Student: The target is ComF operon protein 2 from Peptococcaceae bacterium, possibly just one domain of it. What are the two starting sequences?

Target: MRLSTPKEMVLVNLAEQLVADRLDAVFEKFNCCRCNKCKQDAAALALNMLPAHYVVAAPDELPALLEQCPTKEVSAALIKAILQVKNHPMH

Starting binder, a nanobody numbered straight along its chain: QVQLVESGGGLVQAGDSLRLSCAASGRTSGTLAVGWFRQALGKEREFVAVINLLSGSTYYTDSVKGRFTISRDNAKNTVYLQMNSLKPEDTAVYYCARSPLLPLLVDRFGETVDYWGQGTQVTVSS

Tutor: Every structure and outcome here is computed, not measured: changes in binding reflect how a structure prediction model scores each variant's interface.

Student: Start with Y59K, in the binder's second CDR loop (CDR2). It exchanges an aromatic ring carrying a hydroxyl for a flexible, positively charged chain. How does it fare?

Tutor: The modelled interface is essentially unchanged, so the starting design remains the running best. Y59 hydrogen-bonds to the target's D24 and lies against it. K59 keeps that neighbor and forms a salt bridge with it. Probably one polar attraction to an acid simply stands in for another.

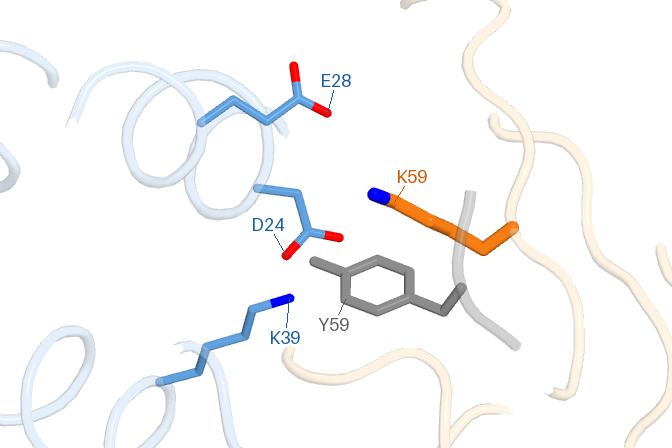
Y59K in close-up, with the old side chain gray, the new one orange, and the target's D24, E28 and K39 blue. In every panel, a dashed line is a polar contact in that particular model; the description keeps to bonds found in a majority of the models.

Student: Next, two replacements together: S55Y in CDR2, a small polar residue to a large aromatic, and L102K in CDR3, a greasy residue to a charged one. What does the pair do?

Tutor: It is strongly disfavored by the calculation, and the starting design stays. Before the change, S55 only grazes the target's D21, while L102 lies against D21 and its backbone hydrogen-bonds to the target's Q17. In the variant, neither new residue is placed with confidence. The result belongs to the pair, and this variant cannot divide the blame.

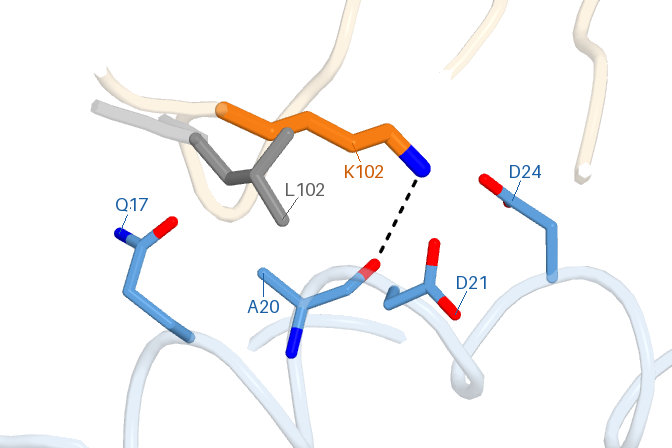
L102K, from the variant S55Y + L102K, beside the target's Q17, A20, D21 and D24.

Student: What about R27T in CDR1, which trades a long positive side chain for a short neutral one?

Tutor: It is computed to be neutral, and the running best does not change. R27 makes a salt bridge with the target's D60 but also sits close to K7, another positive charge. T27 has no steady contact with the target, though the binder's L105 now reaches K39. Perhaps the attraction to D60 was already offset by the repulsion from K7, leaving little to lose.

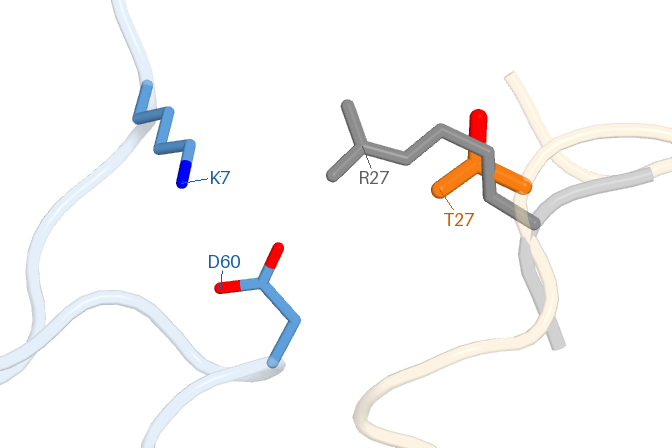
R27T in close-up, with the target's K7 and D60.

Student: Also in CDR1, S29G removes a small polar side chain altogether. Does that matter?

Tutor: Hardly; the calculation neither favors nor disfavors it, and the starting design is kept. S29 brushes the target's D60 and P63, and G29 still brushes D60. Elsewhere, the binder's S55 picks up a hydrogen bond to the target's D21. A side chain that touches so little probably has little to give up.

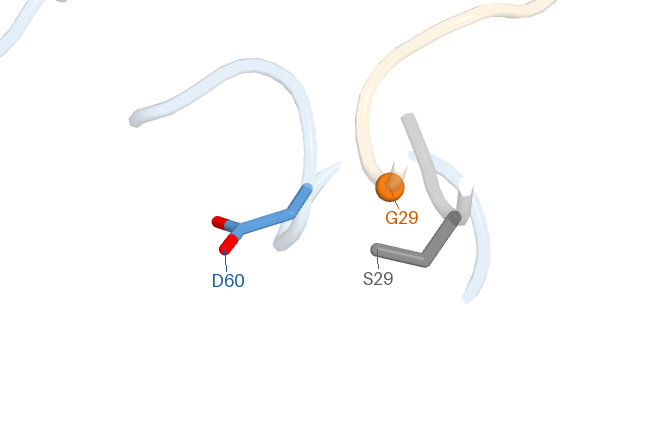
S29G in close-up, with the target's D60.

Student: Now take L102K alone, without the change at position 55. What happens?

Tutor: The modelled interface deteriorates plainly, though less than it does with the pair, so L102K stays out. The leucine's contact with D21 and its backbone hydrogen bond to Q17 are no longer confidently modelled. The lysine's charge should suit D21, so the loss suggests that a greasy side chain is worth more here. L102K therefore accounts for at least part of the pair's failure, and S55Y may add to it, though it is never tested alone.

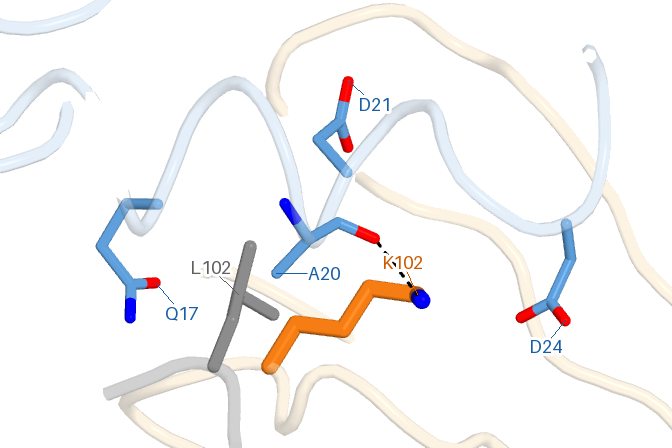
L102K as a single replacement, with the target's Q17, A20, D21 and D24.

Student: L32K, in CDR1, again puts a lysine where there was a leucine. Is the outcome similar?

Tutor: It is worse still: the replacement is computed to be very unfavorable, and the starting design stands. L32 lies against the target's P63, whereas K32 has no reliably modelled position there. A likely reason is that a charged chain is a poor partner for the greasy surface of a proline.

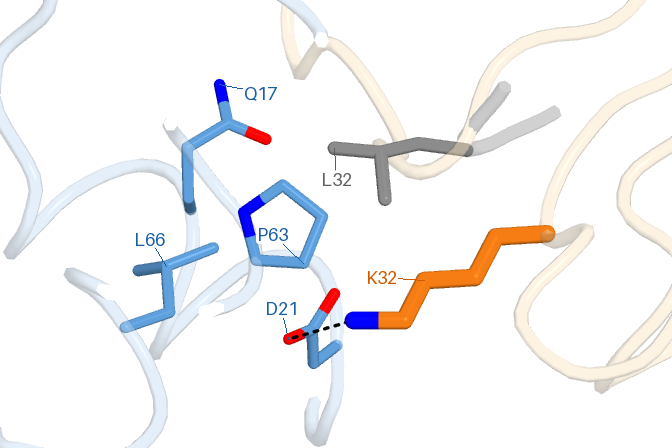
L32K in close-up, with the target's Q17, D21, P63 and L66.

Student: Suppose position 32 stays uncharged: L32P, joined by L105V in CDR3, which shortens another greasy side chain. How does that variant do?

Tutor: The modelled interface deteriorates severely, and neither replacement is carried forward. L32 had its contact with P63, and L105 had one with the target's Q40. Both become uncertain in the variant. Both new side chains are smaller than leucine, so lost reach is a plausible cause, but nothing here separates one replacement from the other.

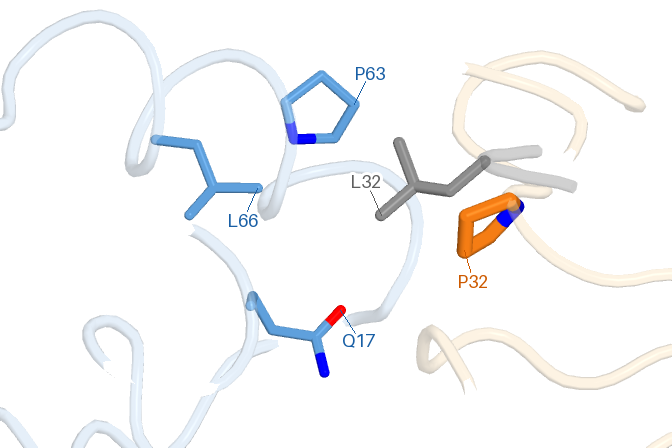
L32P, from the variant L32P + L105V, with the target's Q17, P63 and L66.

Student: G30D gives a CDR1 glycine an acidic side chain. What does the model make of it?

Tutor: It is heavily disfavored, so G30 remains. The glycine only skims the target's P59 and D60, and D30 is not placed confidently. An acid next to D60 could be repelled, but any side chain might be unwelcome where there was none. This variant alone cannot tell those apart.

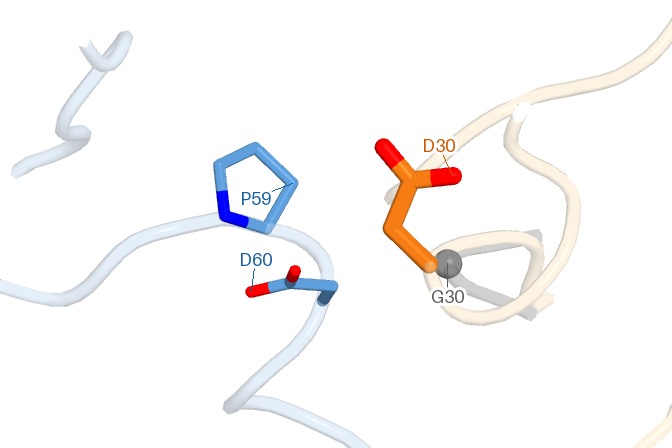
G30D in close-up, with the target's P59 and D60.

Student: And G30D combined with P103Q, which swaps a rigid CDR3 proline for a polar, flexible residue?

Tutor: This too is computed to be very unfavorable, and the running best is still the starting design. P103 merely grazes the target's A20, and neither D30 nor Q103 gains a dependable contact. G30D is already strongly unfavorable by itself, so the effect of P103Q stays unknown.

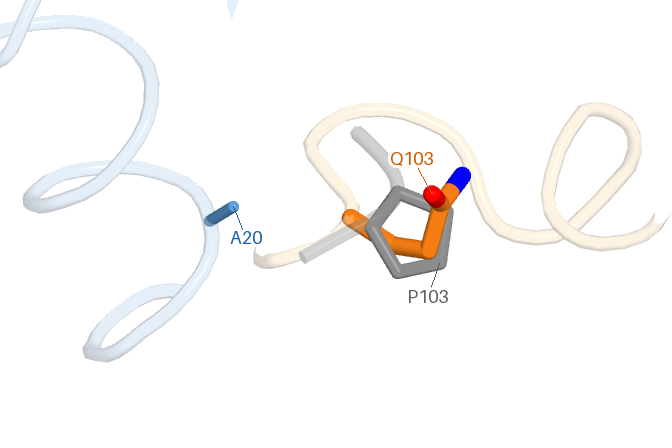
P103Q, from the variant G30D + P103Q, laid onto the earlier design's pose beside the target's A20.

Student: L104M, in CDR3, exchanges one greasy side chain for a longer, more flexible one. Does it change anything?

Tutor: Yes, the modelled interface clearly improves, and L104M becomes part of the running best. L104 already touches the target's E16, A20 and A43; M104 keeps all three and adds V19 and L23. Elsewhere, the binder's L54 gains L66 and E67, and L105 gains N36. Methionine's extra length probably helps it reach more of this largely greasy patch.

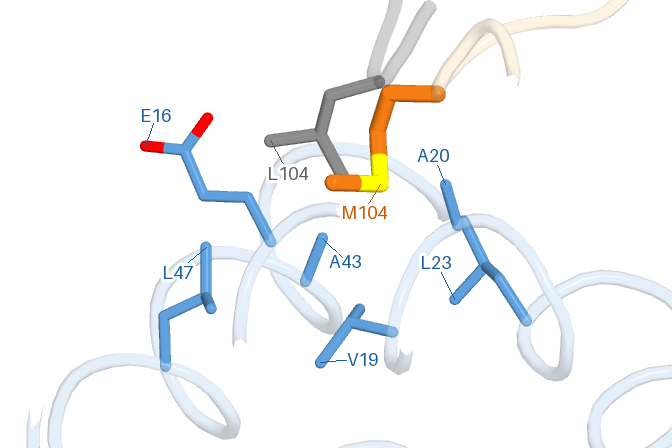
L104M in close-up, with the target's E16, V19, A20, L23, A43 and L47.

Student: With L104M in place, G30S revisits the CDR1 glycine, this time with a small, neutral side chain. What is the verdict?

Tutor: Strongly disfavored again, so the glycine stays. S30 actually makes firmer contact with the target's P59 and D60 than G30 does, so the contacts do not explain the result. Since serine carries no charge, repulsion from D60 cannot be the whole story for this position. Side chains of either kind seem unwelcome here.

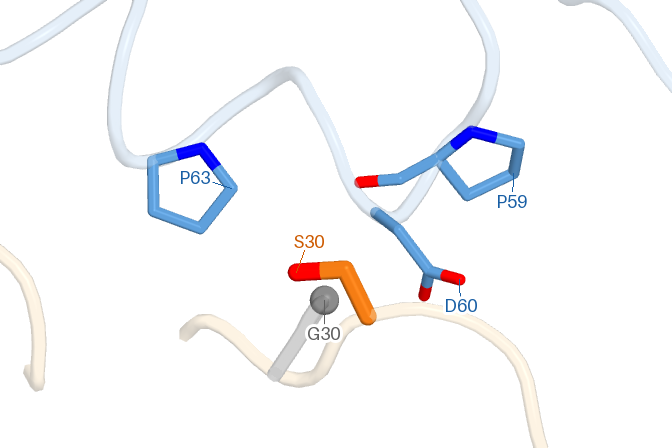
G30S in close-up, with the target's P59, D60 and P63.

Student: L32F keeps position 32 greasy but makes it larger and aromatic. How does the model rate it?

Tutor: The modelled interface deteriorates severely, and L32 is retained. In the running best, L32 touches both P63 and L66 of the target; F32 has no confident placement. Greasiness alone is evidently not enough, and the bulkier ring may simply not fit.

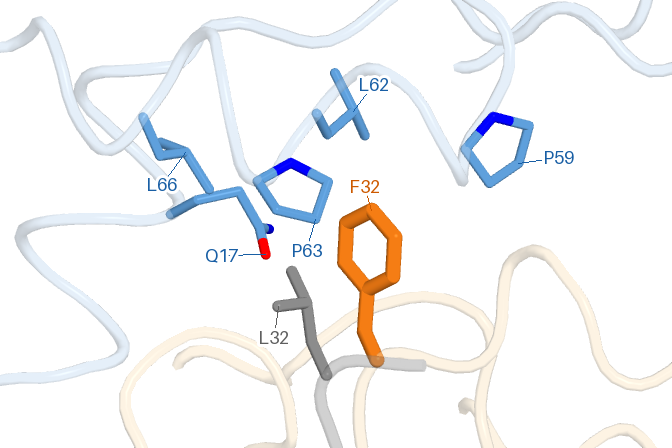
L32F in close-up, with the target's Q17, P59, L62, P63 and L66.

Student: P100A, in CDR3, cuts a proline down to a single methyl group. What follows?

Tutor: It is plainly favored by the calculation, and the running best now carries L104M and P100A. The contacts do not account for it: P100 rests against the target's P59, whereas A100 only brushes P59 and L62, and L54 loses its contact with E67. Relief from proline's rigidity is one possibility, but it is only a guess.

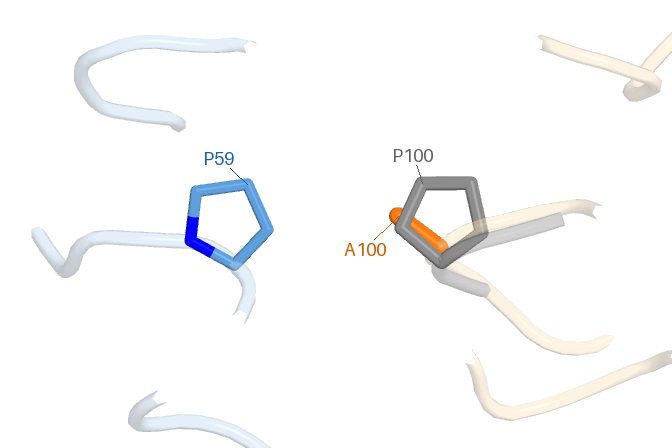
P100A in close-up, with the target's P59.

Student: L102V trims the CDR3 leucine slightly while keeping it greasy. Does that work?

Tutor: No, it is computed to be plainly unfavorable, so L102 stays. V102 keeps the backbone hydrogen bond to Q17 and the contact with D21, and even adds A20. The listed contacts therefore give no reason. Valine's smaller size may fill the space less well.

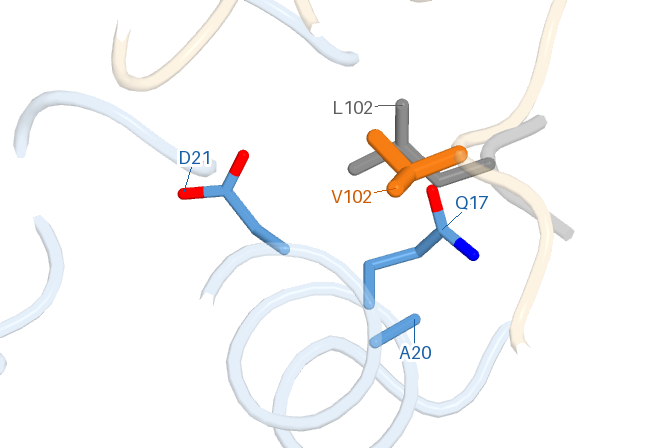
L102V in close-up, with the target's Q17, A20 and D21.

Student: R27N returns to position 27 with a shorter, neutral, polar residue. Any effect?

Tutor: None to speak of, and the running best is unchanged. In that design R27 no longer has a steady contact with the target, and N27 just skims D60. The model seems tolerant here, as it was of threonine.

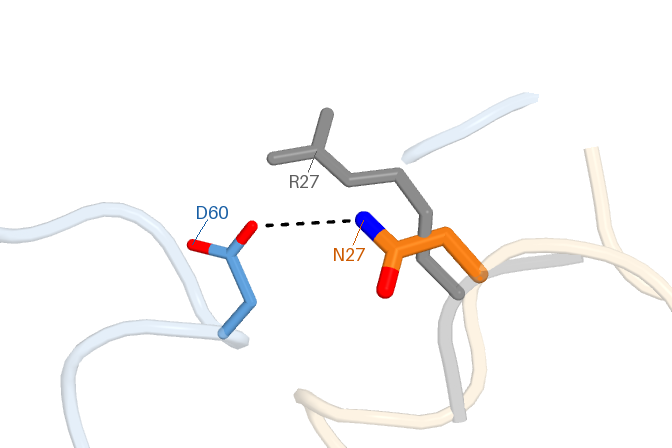
R27N in close-up, with the target's D60.

Student: Two replacements at once: L54F in CDR2, a leucine to a larger aromatic, and A100V in CDR3, which adds some greasy bulk. What does the model predict?

Tutor: The modelled interface improves clearly, and both join L104M in the running best. L54 touches the target's D21 and L66; F54 keeps these and adds E67. V100 settles against P59, which A100 only brushed. Larger greasy side chains plausibly cover more surface at both places, but the gain cannot be assigned to either one.

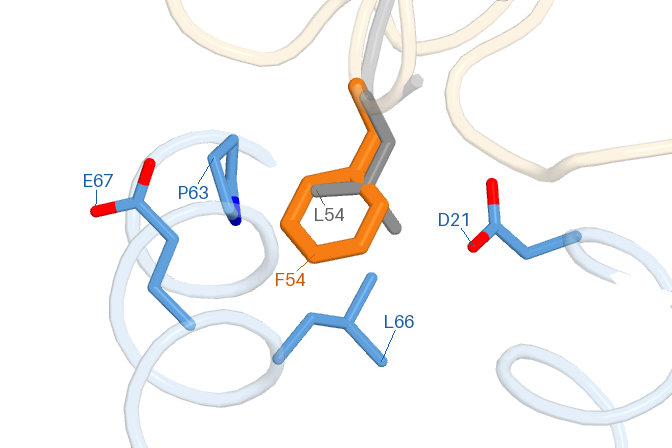
L54F, from the variant L54F + A100V, with the target's D21, P63, L66 and E67.

Student: V100T + L101F alters two neighbors in CDR3: one becomes polar at a similar size, the other becomes a bulky aromatic. How do they fare?

Tutor: Together they are strongly disfavored, and neither is kept. V100 had its contact with P59 and L101 had one with Q17; both new residues lack a confident pose. Threonine's polarity or phenylalanine's bulk could be at fault, and the pair leaves that open.

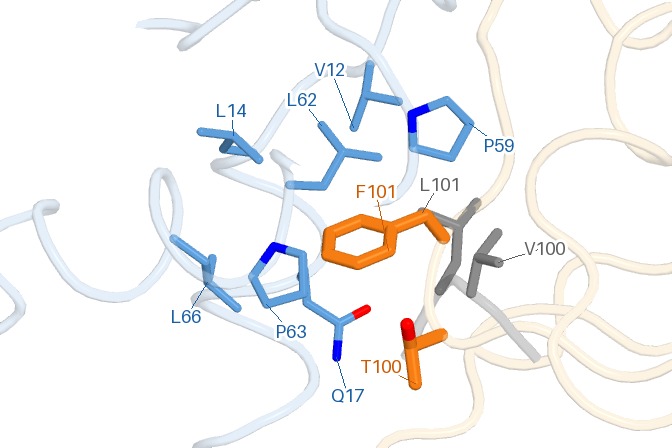
L101F and V100T together, with the target's V12, L14, Q17, P59, L62, P63 and L66.

Student: And L101T alone, a shorter and more polar side chain at that position?

Tutor: It is plainly unfavorable in the calculation, so L101 remains. T101 still lies against Q17, just as L101 does, so the contact list shows no cause. Losing greasy surface is a reasonable suspicion.

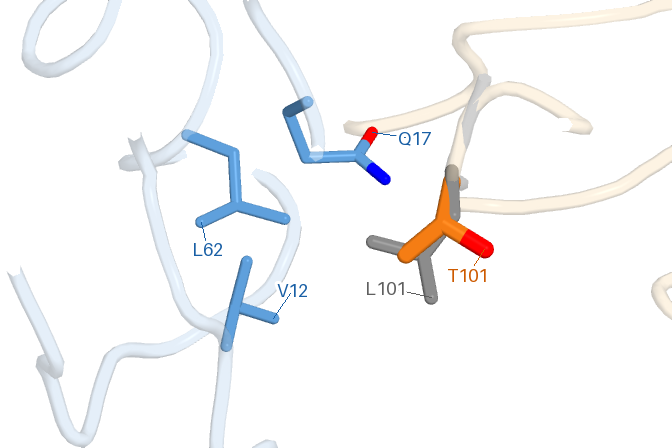
L101T in close-up, with the target's V12, Q17 and L62.

Student: Which design comes out best overall?

Tutor: The variant carrying L54F, P100V (reached through alanine) and L104M. Its modelled interface is confident and scores far better than that of the starting design.

Best design: QVQLVESGGGLVQAGDSLRLSCAASGRTSGTLAVGWFRQALGKEREFVAVINLFSGSTYYTDSVKGRFTISRDNAKNTVYLQMNSLKPEDTAVYYCARSVLLPMLVDRFGETVDYWGQGTQVTVSS

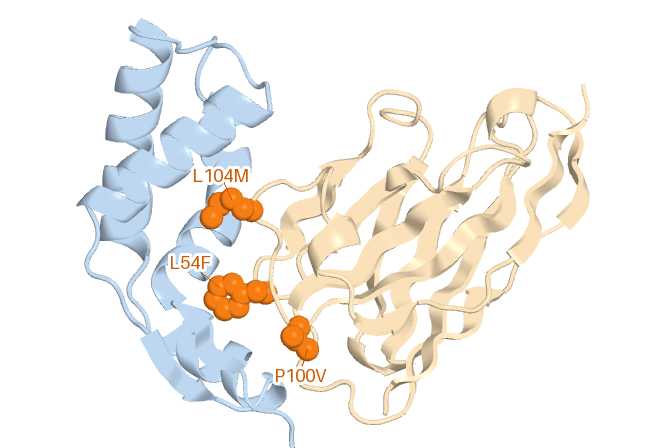
The whole complex, with the target pale blue, the binder pale orange, and the side chains that differ from the start as orange spheres.

Student: So what does this target want from a binder?

Tutor: The predictions favor a mostly greasy CDR3 laid over the target's helices. Position 104 does best with a long, flexible, greasy side chain, methionine over leucine, among V19, A20, L23 and A43. Position 102 favors leucine: lysine and valine both score worse. Position 101 also favors leucine over threonine, while phenylalanine was tried only alongside another change. At position 100, alanine beats proline, and valine appears in the best design, though its gain came jointly with F54, which covers D21, L66 and E67.

In CDR1, the predictions favor leaving G30 and L32 alone. Aspartate and serine both fail at 30. Lysine and phenylalanine fail at 32, as does proline in a pair, even though L32 is not among the main contacts of the best design. Positions 27 and 29 look permissive, and Y59 can become lysine at no predicted cost, provided D24 still has a polar or charged partner.

What to avoid, then, is charge at 32 or 102, any side chain at 30, and the assumption that more contacts always mean a better score: G30S and L102V both kept or gained contacts and still lost ground.